# Mutating a minibinder against an AbiEi antitoxin domain protein

The target is the AbiEi antitoxin C-terminal domain-containing protein from Glaciecola punicea.

Target sequence: MKSDLLRLQKEMVCAIQKGHTGFFNTSDIAYWVKKSSRDALTLFIHNAIKAGVLERVCKGVYVVSIFKPSGEGTLEALAKKIRSDYFVYVTAETELSRLGVISQLTMGYLTAMTNGRSGVFKTSFGTVEFTHTKKNIHAVMDDIWYDTDTGIHRAREALALRDLKRIGRNVGMLNEGLE

Starting binder: MSALVRLILSNPKVKAAIKKLKEEGEFRVANVYFPELGKELNVYLEKKPDGKVKLYYEDPTSGEPKIIEADLRLE

Co-folded model of the target and the binder:
């Protein structure tokens, strides 16, 4: 129904203006539209996309077409939404590049650990790569910090180095500079 | 119990996540938008061996994670 879609749009825009990141997953939408069946929710989301109210970012994650996320912390917010049932911390190349430990190679690319599934999500906002870790958040608590500017936990240098080595990617650039 | 903890525990997504955690799994996150805080927060939930649920969350005002241990049992 068009009126339901306009109400959703208004509510989402209001939330963004009041500090919501602007990324909405299926669970968020279910909460706001109070659909009791999975089929009804799926149809509603399909209609919202067809009507141009929502745009799909990746599987299960949407933005409001007229008020898309932008600016600092956007890719971090996307990462948290993709793995919204799991913990996530930024690490490896992304964090090491930010700290100046390796050459800057990670613009538009966020590397993170999660206790959810590994995966790579290429989107119009950038690419998010998750690597699975068996560690719970308590096991890494002293090795991460919460960055309020970007709204995500980040690995301290030592953990980021260990994570880079565990992933097995780009280890050569640690001592060579440009890679 | 602080007002922030009461706000978190009253949230329907947090309540649903606690229920799911008690049914299955050992650890779960609830990603929740709190209009009262003007922020999205992750609430972290851990099921302990004794069946209690430990709760902690990202502190919206500091650069350090805040841990609130609570004994949350379903009746």
């Amino acid at each position: 129904m068009k009126s339901d879609l306009l109400r959703l749009q208004k509510e989402m825009v209001c939330a963004i203006q009041k500090g919501h990141t602007g990324f909405f997953n299926t669970s968020d939408i279910a909460y706001w539209v109070k659909k009791s069946s999975r089929d009804a929710l799926t149809l509603f989301i399909h209609n919202a996309i067809k009507a141009g109210v929502l745009e799909r970012v990746c599987k299960g994650v949407y933005v409001v077409s007229i008020f898309k996320p932008s600016g600092e912390g956007t890719l971090e917010a996307l990462a948290k939404k993709i793995r919204s049932d799991y913990f996530v911390y930024v690490t490896a190349e992304t964090e090491l590049s930010r700290l100046g430990v390796i050459s800057q190679l990670t613009m538009g690319y966020l590397t993170a650990m999660t206790n959810g599934r590994s995966g790579v999500f290429k989107t119009s906002f950038g690419t998010v790569e998750f690597t699975h870790t068996k560690k719970n958040i308590h096991a890494v608590m002293d090795d991460i910090w919460y960055d309020t500017d970007t709204g995500i936990h980040r690995a301290r240098e030592a953990l980021a180095l260990r994570d880079l080595k565990r992933i097995g990617r780009n280890v050569g650039m640690l001592n060579e500079g440009l890679e | 119990m602080s007002a922030l903890v009461r706000l978190i525990l009253s949230n329907p997504k947090v309540k649903a996540a606690i229920k799911k955690l008690k049914e299955e799994g050992e650890f779960r996150v609830a990603n929740v938008y709190f209009p009262e805080l003007g922020k999205e927060l992750n609430v972290y939930l851990e099921k302990k061996p004794d069946g209690k649920v430990k709760l902690y969350y990202e502190d919206p005002t500091s650069g350090e994670p805040k841990i609130i241990e609570a004994d949350l049992r379903l009746e």

Every structure and binding outcome here is computed rather than measured.

## Trial 1: Lys13 to Arg, Tyr33 to Trp

How does binding shift, if at all, when the binder takes Lys13 to Arg and Tyr33 to Trp? Predicted binding shifts upward, making this the current lead.

In helix 2, Arg13 keeps the salt bridge to target Asp28, adds a hydrogen bond to target Ser27 and lies against target Tyr31. In strand 1, the larger Trp33 still covers target Ala15 and His20 while reaching Lys18, Gly19 and Trp32. Either mutation could supply the gain.

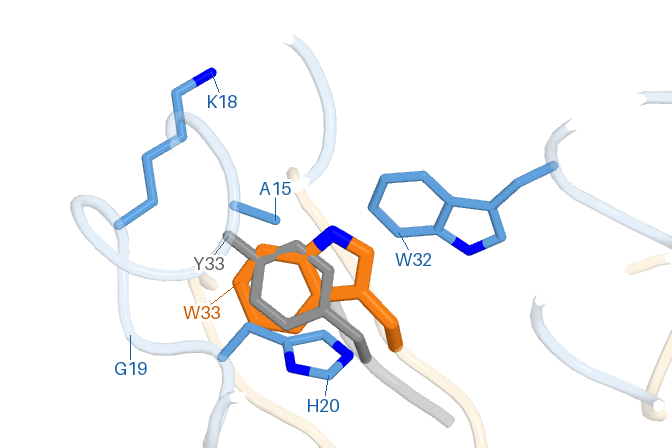
Tyr33 to Trp, with the old side chain gray, the new one orange, and target Ala15, Lys18, Gly19, His20 and Trp32 blue. Only one of the repeated predictions is pictured each time, with dashes for its possible hydrogen bonds; some don't hold up in repeat predictions, and the text doesn't count them.

## Trial 2: Asn31 to Thr, Glu40 to Asn

Would ordering Asn31 to Thr with Glu40 to Asn give me a better binder? No, a far worse one is predicted.

Asn31 hydrogen-bonds to target Lys81, while Glu40 pairs with that lysine's charge and hydrogen-bonds to target Thr21. The variant cannot be placed reliably, so damage to this polar network is only an inference.

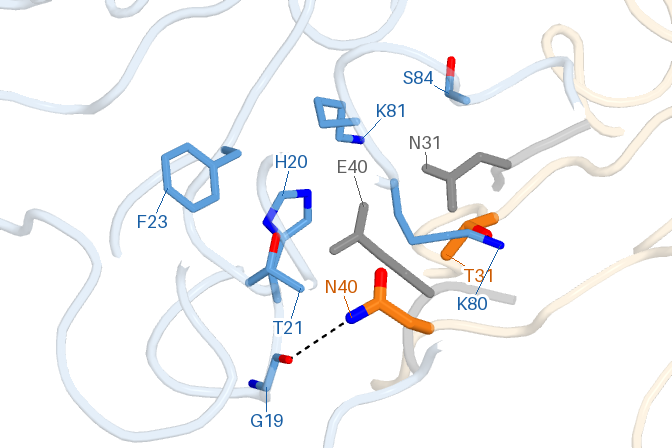
Glu40 to Asn and Asn31 to Thr, with target His20, Thr21, Lys81 and Ser84.

## Trial 3: Phe27 to Leu, Gly38 to Ala

Does Phe27 to Leu with Gly38 to Ala lose affinity? Yes, the predicted loss is large.

Phe27, in strand 1, rests against target Phe87 and Ile137. Leucine gains a backbone hydrogen bond to target Asn115 but loses target Phe87, suggesting that the ring matters. Position 38 only grazes the target either way.

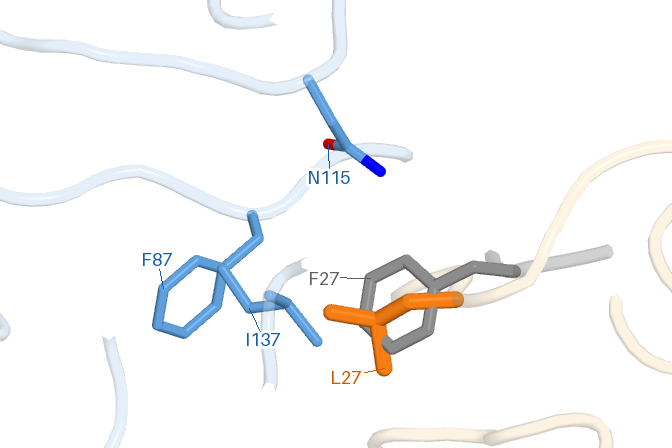
Phe27 to Leu, with target Phe87, Asn115 and Ile137.

## Trial 4: Asn42 to Arg, Glu46 to Met

Which way does binding move with Asn42 to Arg and Glu46 to Met? It is predicted to move downward.

In strand 2, Arg42 gains hydrogen bonds to the target backbone at Lys80, Arg83 and Tyr86, while Met46 trades a hydrogen bond to target His138 for packing. Binder Arg28 also loses its salt bridge to target Asp85. The new bonds apparently fail to repay the losses.

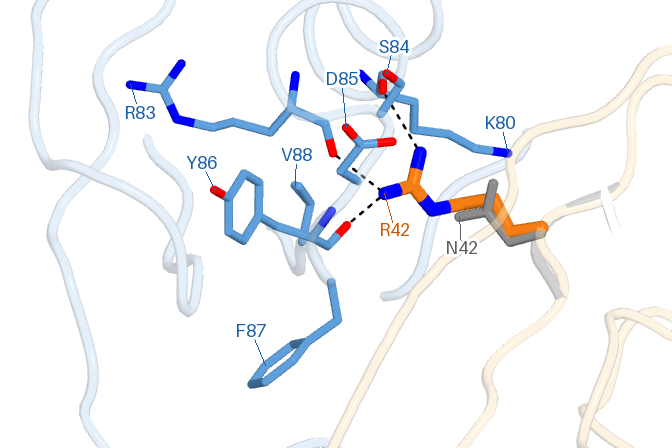
Asn42 to Arg, with target Lys80, Arg83 and Tyr86.

## Trial 5: Ala30 to Asn, Glu46 to Asn

Would Ala30 to Asn with Glu46 to Asn improve on the current lead? No, it is modelled as far worse.

No dependable binding arrangement emerges. Asn46 may be too short to reach target His138, or Asn30 may crowd a spot where alanine just brushes target Ser84.

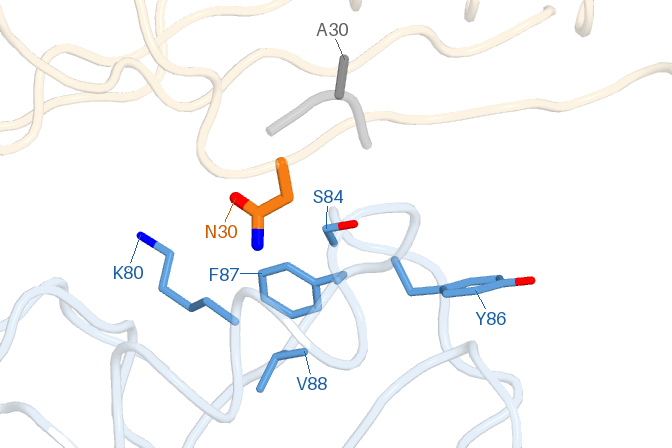
Ala30 to Asn, overlaid on the earlier design's pose, with target Lys80, Ser84 and Tyr86.

## Trial 6: Tyr44 to Gln, Lys54 to Gln

Do Tyr44 to Gln and Lys54 to Gln cost affinity? Yes, computed affinity falls sharply.

Gln44 lacks tyrosine's packing against target Ile137 and its hydrogen bond to target His153. Binder Arg28 and Val29 also lose their bonds to target Asp85. Since Lys54 hardly meets the target, the missing ring is the likelier cause.

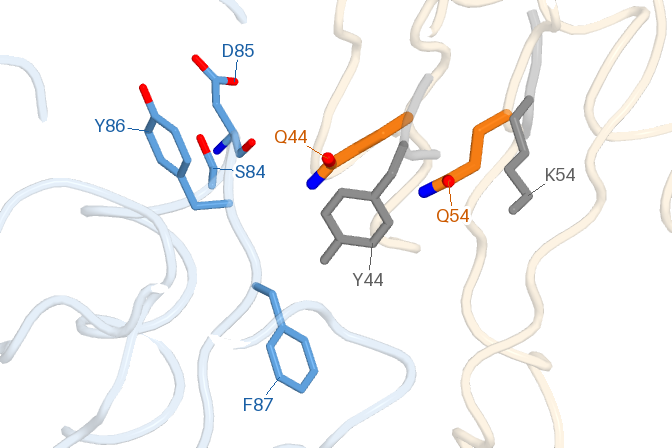
Tyr44 to Gln and Lys54 to Gln, the old binder overlaid on the new pose, with target Asp85 and Phe87.

## Trial 7: Arg28 to Tyr, Val29 to Lys

How does binding respond to Arg28 to Tyr and Val29 to Lys? It weakens in the prediction.

Tyr28 gives up the salt bridge to target Asp85. Lys29 still contacts that aspartate but loses valine's packing against target Tyr86 and Phe87, and the binder shifts position. A long, charged side chain probably suits this aromatic patch poorly.

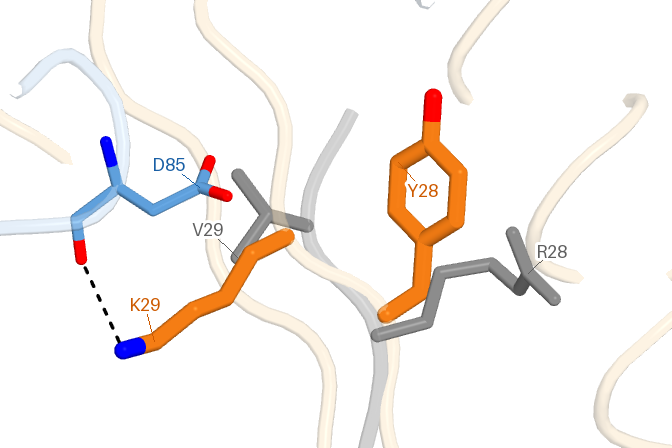
Val29 to Lys and Arg28 to Tyr, the old binder overlaid on the new pose, with target Asp85.

## Trial 8: Arg13 to Asn, Glu58 to Phe

Would ordering Arg13 to Asn with Glu58 to Phe give me a better binder? Yes, a better one is predicted, and it becomes the current lead.

In strand 3, Glu58 pairs with target Lys80 and touches target Tyr146. Phenylalanine drops the salt bridge but spreads across target Ile137, Met141, Tyr146 and His153. Asn13 sheds most of arginine's contacts, so covering this largely hydrophobic patch probably drives the gain.

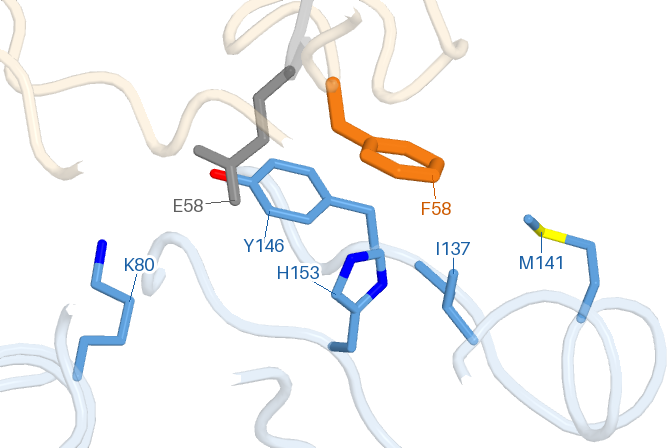
Glu58 to Phe, with target Lys80, Ile137, Met141, Tyr146 and His153.

## Trial 9: Tyr44 to Gly, Asp59 to Glu

Is affinity lost with Tyr44 to Gly and Asp59 to Glu? Yes, a large loss is expected.

The variant's placement is uncertain. Glycine leaves no side chain for target Ile137 and His153 and may loosen strand 2, which seems more serious than lengthening the peripheral Asp59.

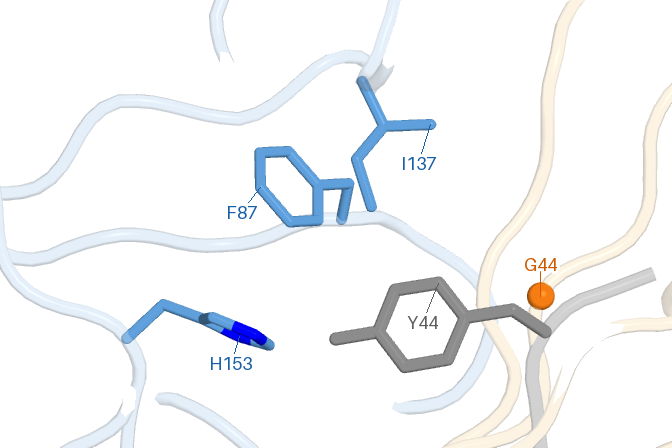
Tyr44 to Gly, with target Phe87, Ile137 and His153.

## Trial 10: Asn13 to Arg, Glu40 to Arg

How does binding shift with Asn13 to Arg and Glu40 to Arg? Predicted binding drops steeply.

The modelled complex is unreliable. An earlier lead carries Arg13, so suspicion falls on Arg40, which puts a positive charge where glutamate pairs with target Lys81.

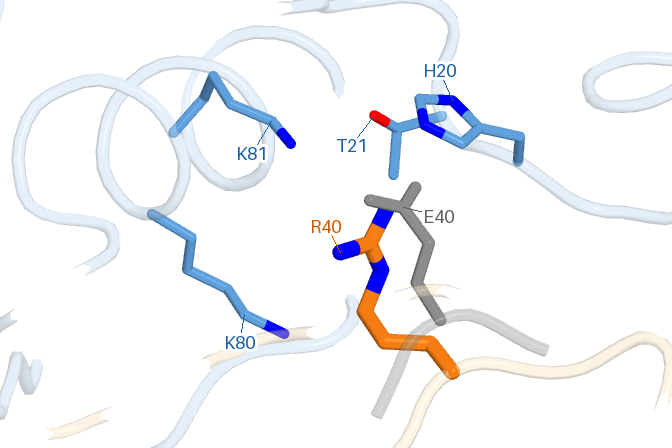
Glu40 to Arg, with target His20, Thr21, Lys80 and Lys81.

## Trial 11: Arg28 to Gly, Glu46 to Leu

Would Arg28 to Gly with Glu46 to Leu make a better binder? No, an equivalent one is predicted, so the current lead stays.

Arg28 only skims the target in this lead, leaving little to lose. Leu46 still lies against target His138, without the hydrogen bond. Binder Val29 and Tyr44 also lose hydrogen bonds, perhaps offset by a new salt bridge from binder Lys20 to target Asp85.

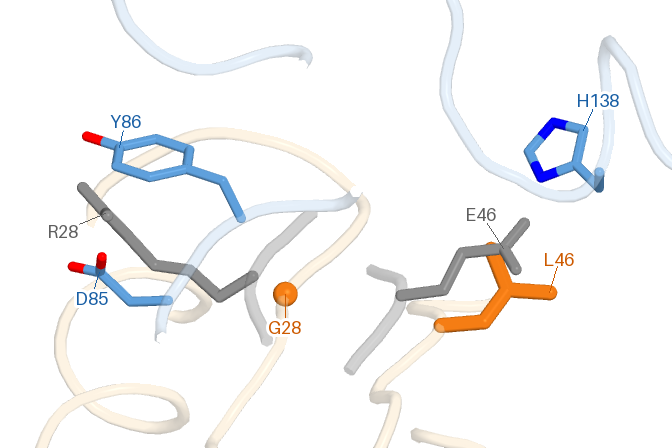
Glu46 to Leu and Arg28 to Gly, with target Asp85, Tyr86 and His138.

## Trial 12: Asn13 to Arg, Glu40 to His

Does Asn13 to Arg with Glu40 to His lose affinity? No, it gains predicted affinity and becomes the current lead.

Arg13 recovers its contacts with target Ser27, Asp28 and Tyr31. His40 gives up glutamate's salt bridge and its bonds to target Thr21, but nestles against target His20 and Lys81, hydrogen-bonding to the lysine. This variant differs from trial 10 only at position 40, so histidine fares much better than arginine there, plausibly because it is mostly uncharged.

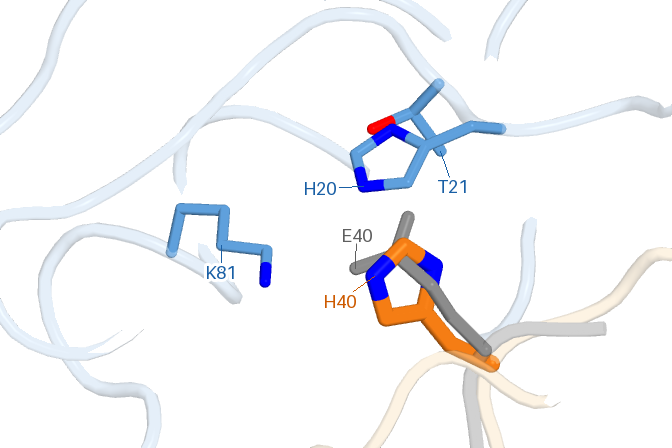
Glu40 to His, with target His20, Thr21 and Lys81.

## Trial 13: Gly38 to Ala, Pro65 to Leu

Does binding move with Gly38 to Ala and Pro65 to Leu? Predicted binding stays about level, and neither is kept.

Ala38 merely brushes target Lys18, and position 65 makes no lasting contact before or after. Tolerance of Ala38 here points to Leu27 as the likelier problem in trial 3.

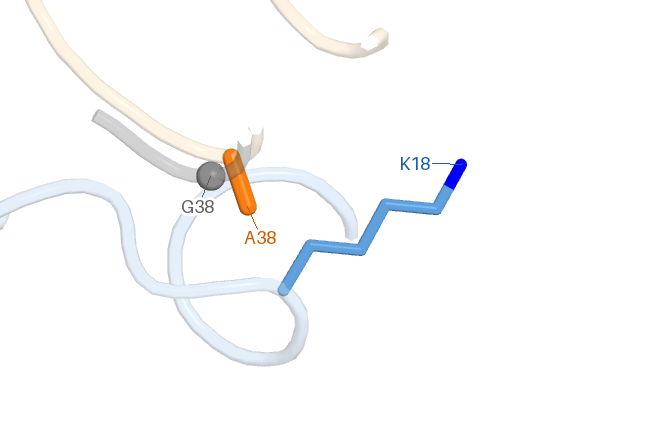
Gly38 to Ala, with target Lys18.

## Trial 14: Arg13 to Tyr, Asn31 to Ser

Would I get a better binder from Arg13 to Tyr and Asn31 to Ser? No, a worse one is expected.

Tyr13 touches target Ser27 but cannot form the salt bridge to target Asp28. Ser31 gains a backbone hydrogen bond to target Ser84, yet binder positions 31 and 40 both lose their bonds to target Lys81. Either site could explain the decline.

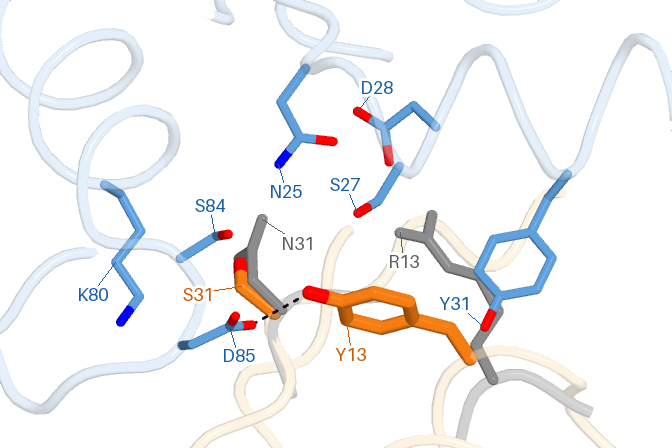
Arg13 to Tyr and Asn31 to Ser, with target Ser27, Asp28, Tyr31 and Ser84.

## Trial 15: Lys54 to Leu, Asp59 to Glu

Do Lys54 to Leu and Asp59 to Glu reduce affinity? No, computed affinity is preserved, and the current lead stands.

Both sit in strand 3, at the interface's edge. Leu54 loses only a glancing contact with target His138, and Glu59, like aspartate, scarcely reaches target Tyr146 and Thr148.

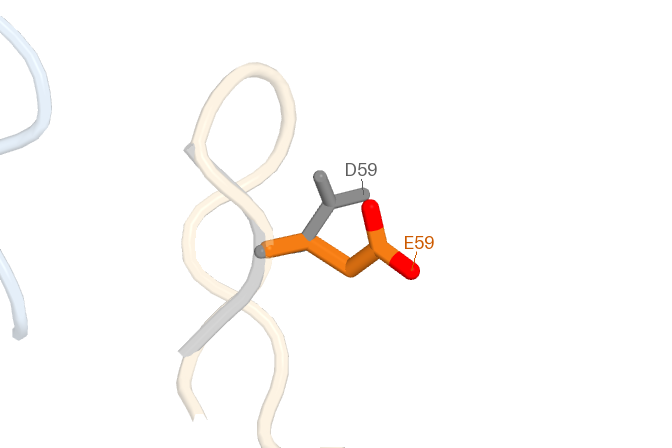
Asp59 to Glu, with no target residue close enough to draw.

## Trial 16: Glu46 to Ala, Phe58 to Tyr

How does binding change with Glu46 to Ala and Phe58 to Tyr? It is predicted to fall a long way.

No trustworthy complex shows why. Alanine cannot replace glutamate's hydrogen bond to target His138, and tyrosine's hydroxyl may fit poorly in the patch around target Ile137 and Met141.

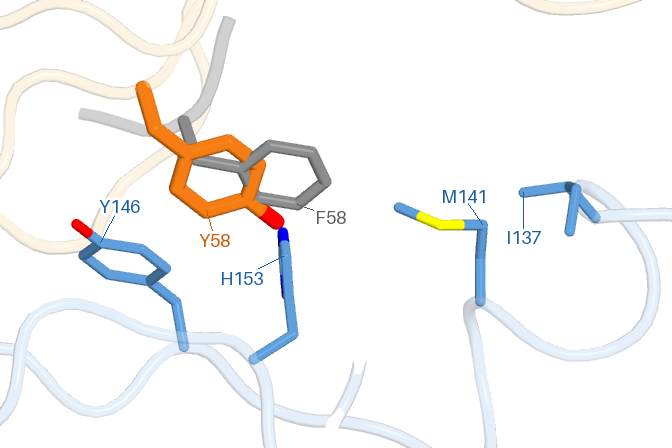
Phe58 to Tyr, with target Ile137, Met141, Tyr146 and His153.

## What this target wants from a binder

The best design comes from trial 12 and is predicted to bind far better than the start. It carries Lys13 to Arg, Tyr33 to Trp, Glu40 to His and Glu58 to Phe.

Final binder: MSALVRLILSNPRVKAAIKKLKEEGEFRVANVWFPELGKHLNVYLEKKPDGKVKLYYFDPTSGEPKIIEADLRLE

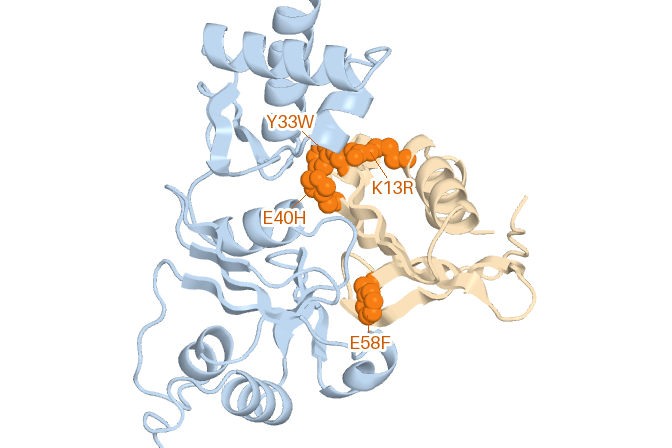
The final complex, with the target pale blue, the binder pale orange and the mutated side chains as orange spheres.

Because mutations come in pairs, most single-position preferences are inferred. The predictions favor aromatic rings around target Ile137, supplied by binder Phe27, Tyr44, Tyr56 and Phe58. They also favor a broad Trp33 over target Ala15 and His20, and a compact, nonpolar Val29 beside target Tyr86.

Among polar contacts, they favor a positive Arg13 facing target Asp28, and the hydrogen-bond acceptors Asn31 and His40 facing target Lys81. Binder Glu46 suits target His138, although leucine is tolerated in one pairing. Binder positions 38, 54, 59 and 65 appear more forgiving.

The predictions argue against removing the rings at binder positions 27 and 44, placing positive charge at 29 or 40, or shortening Glu46.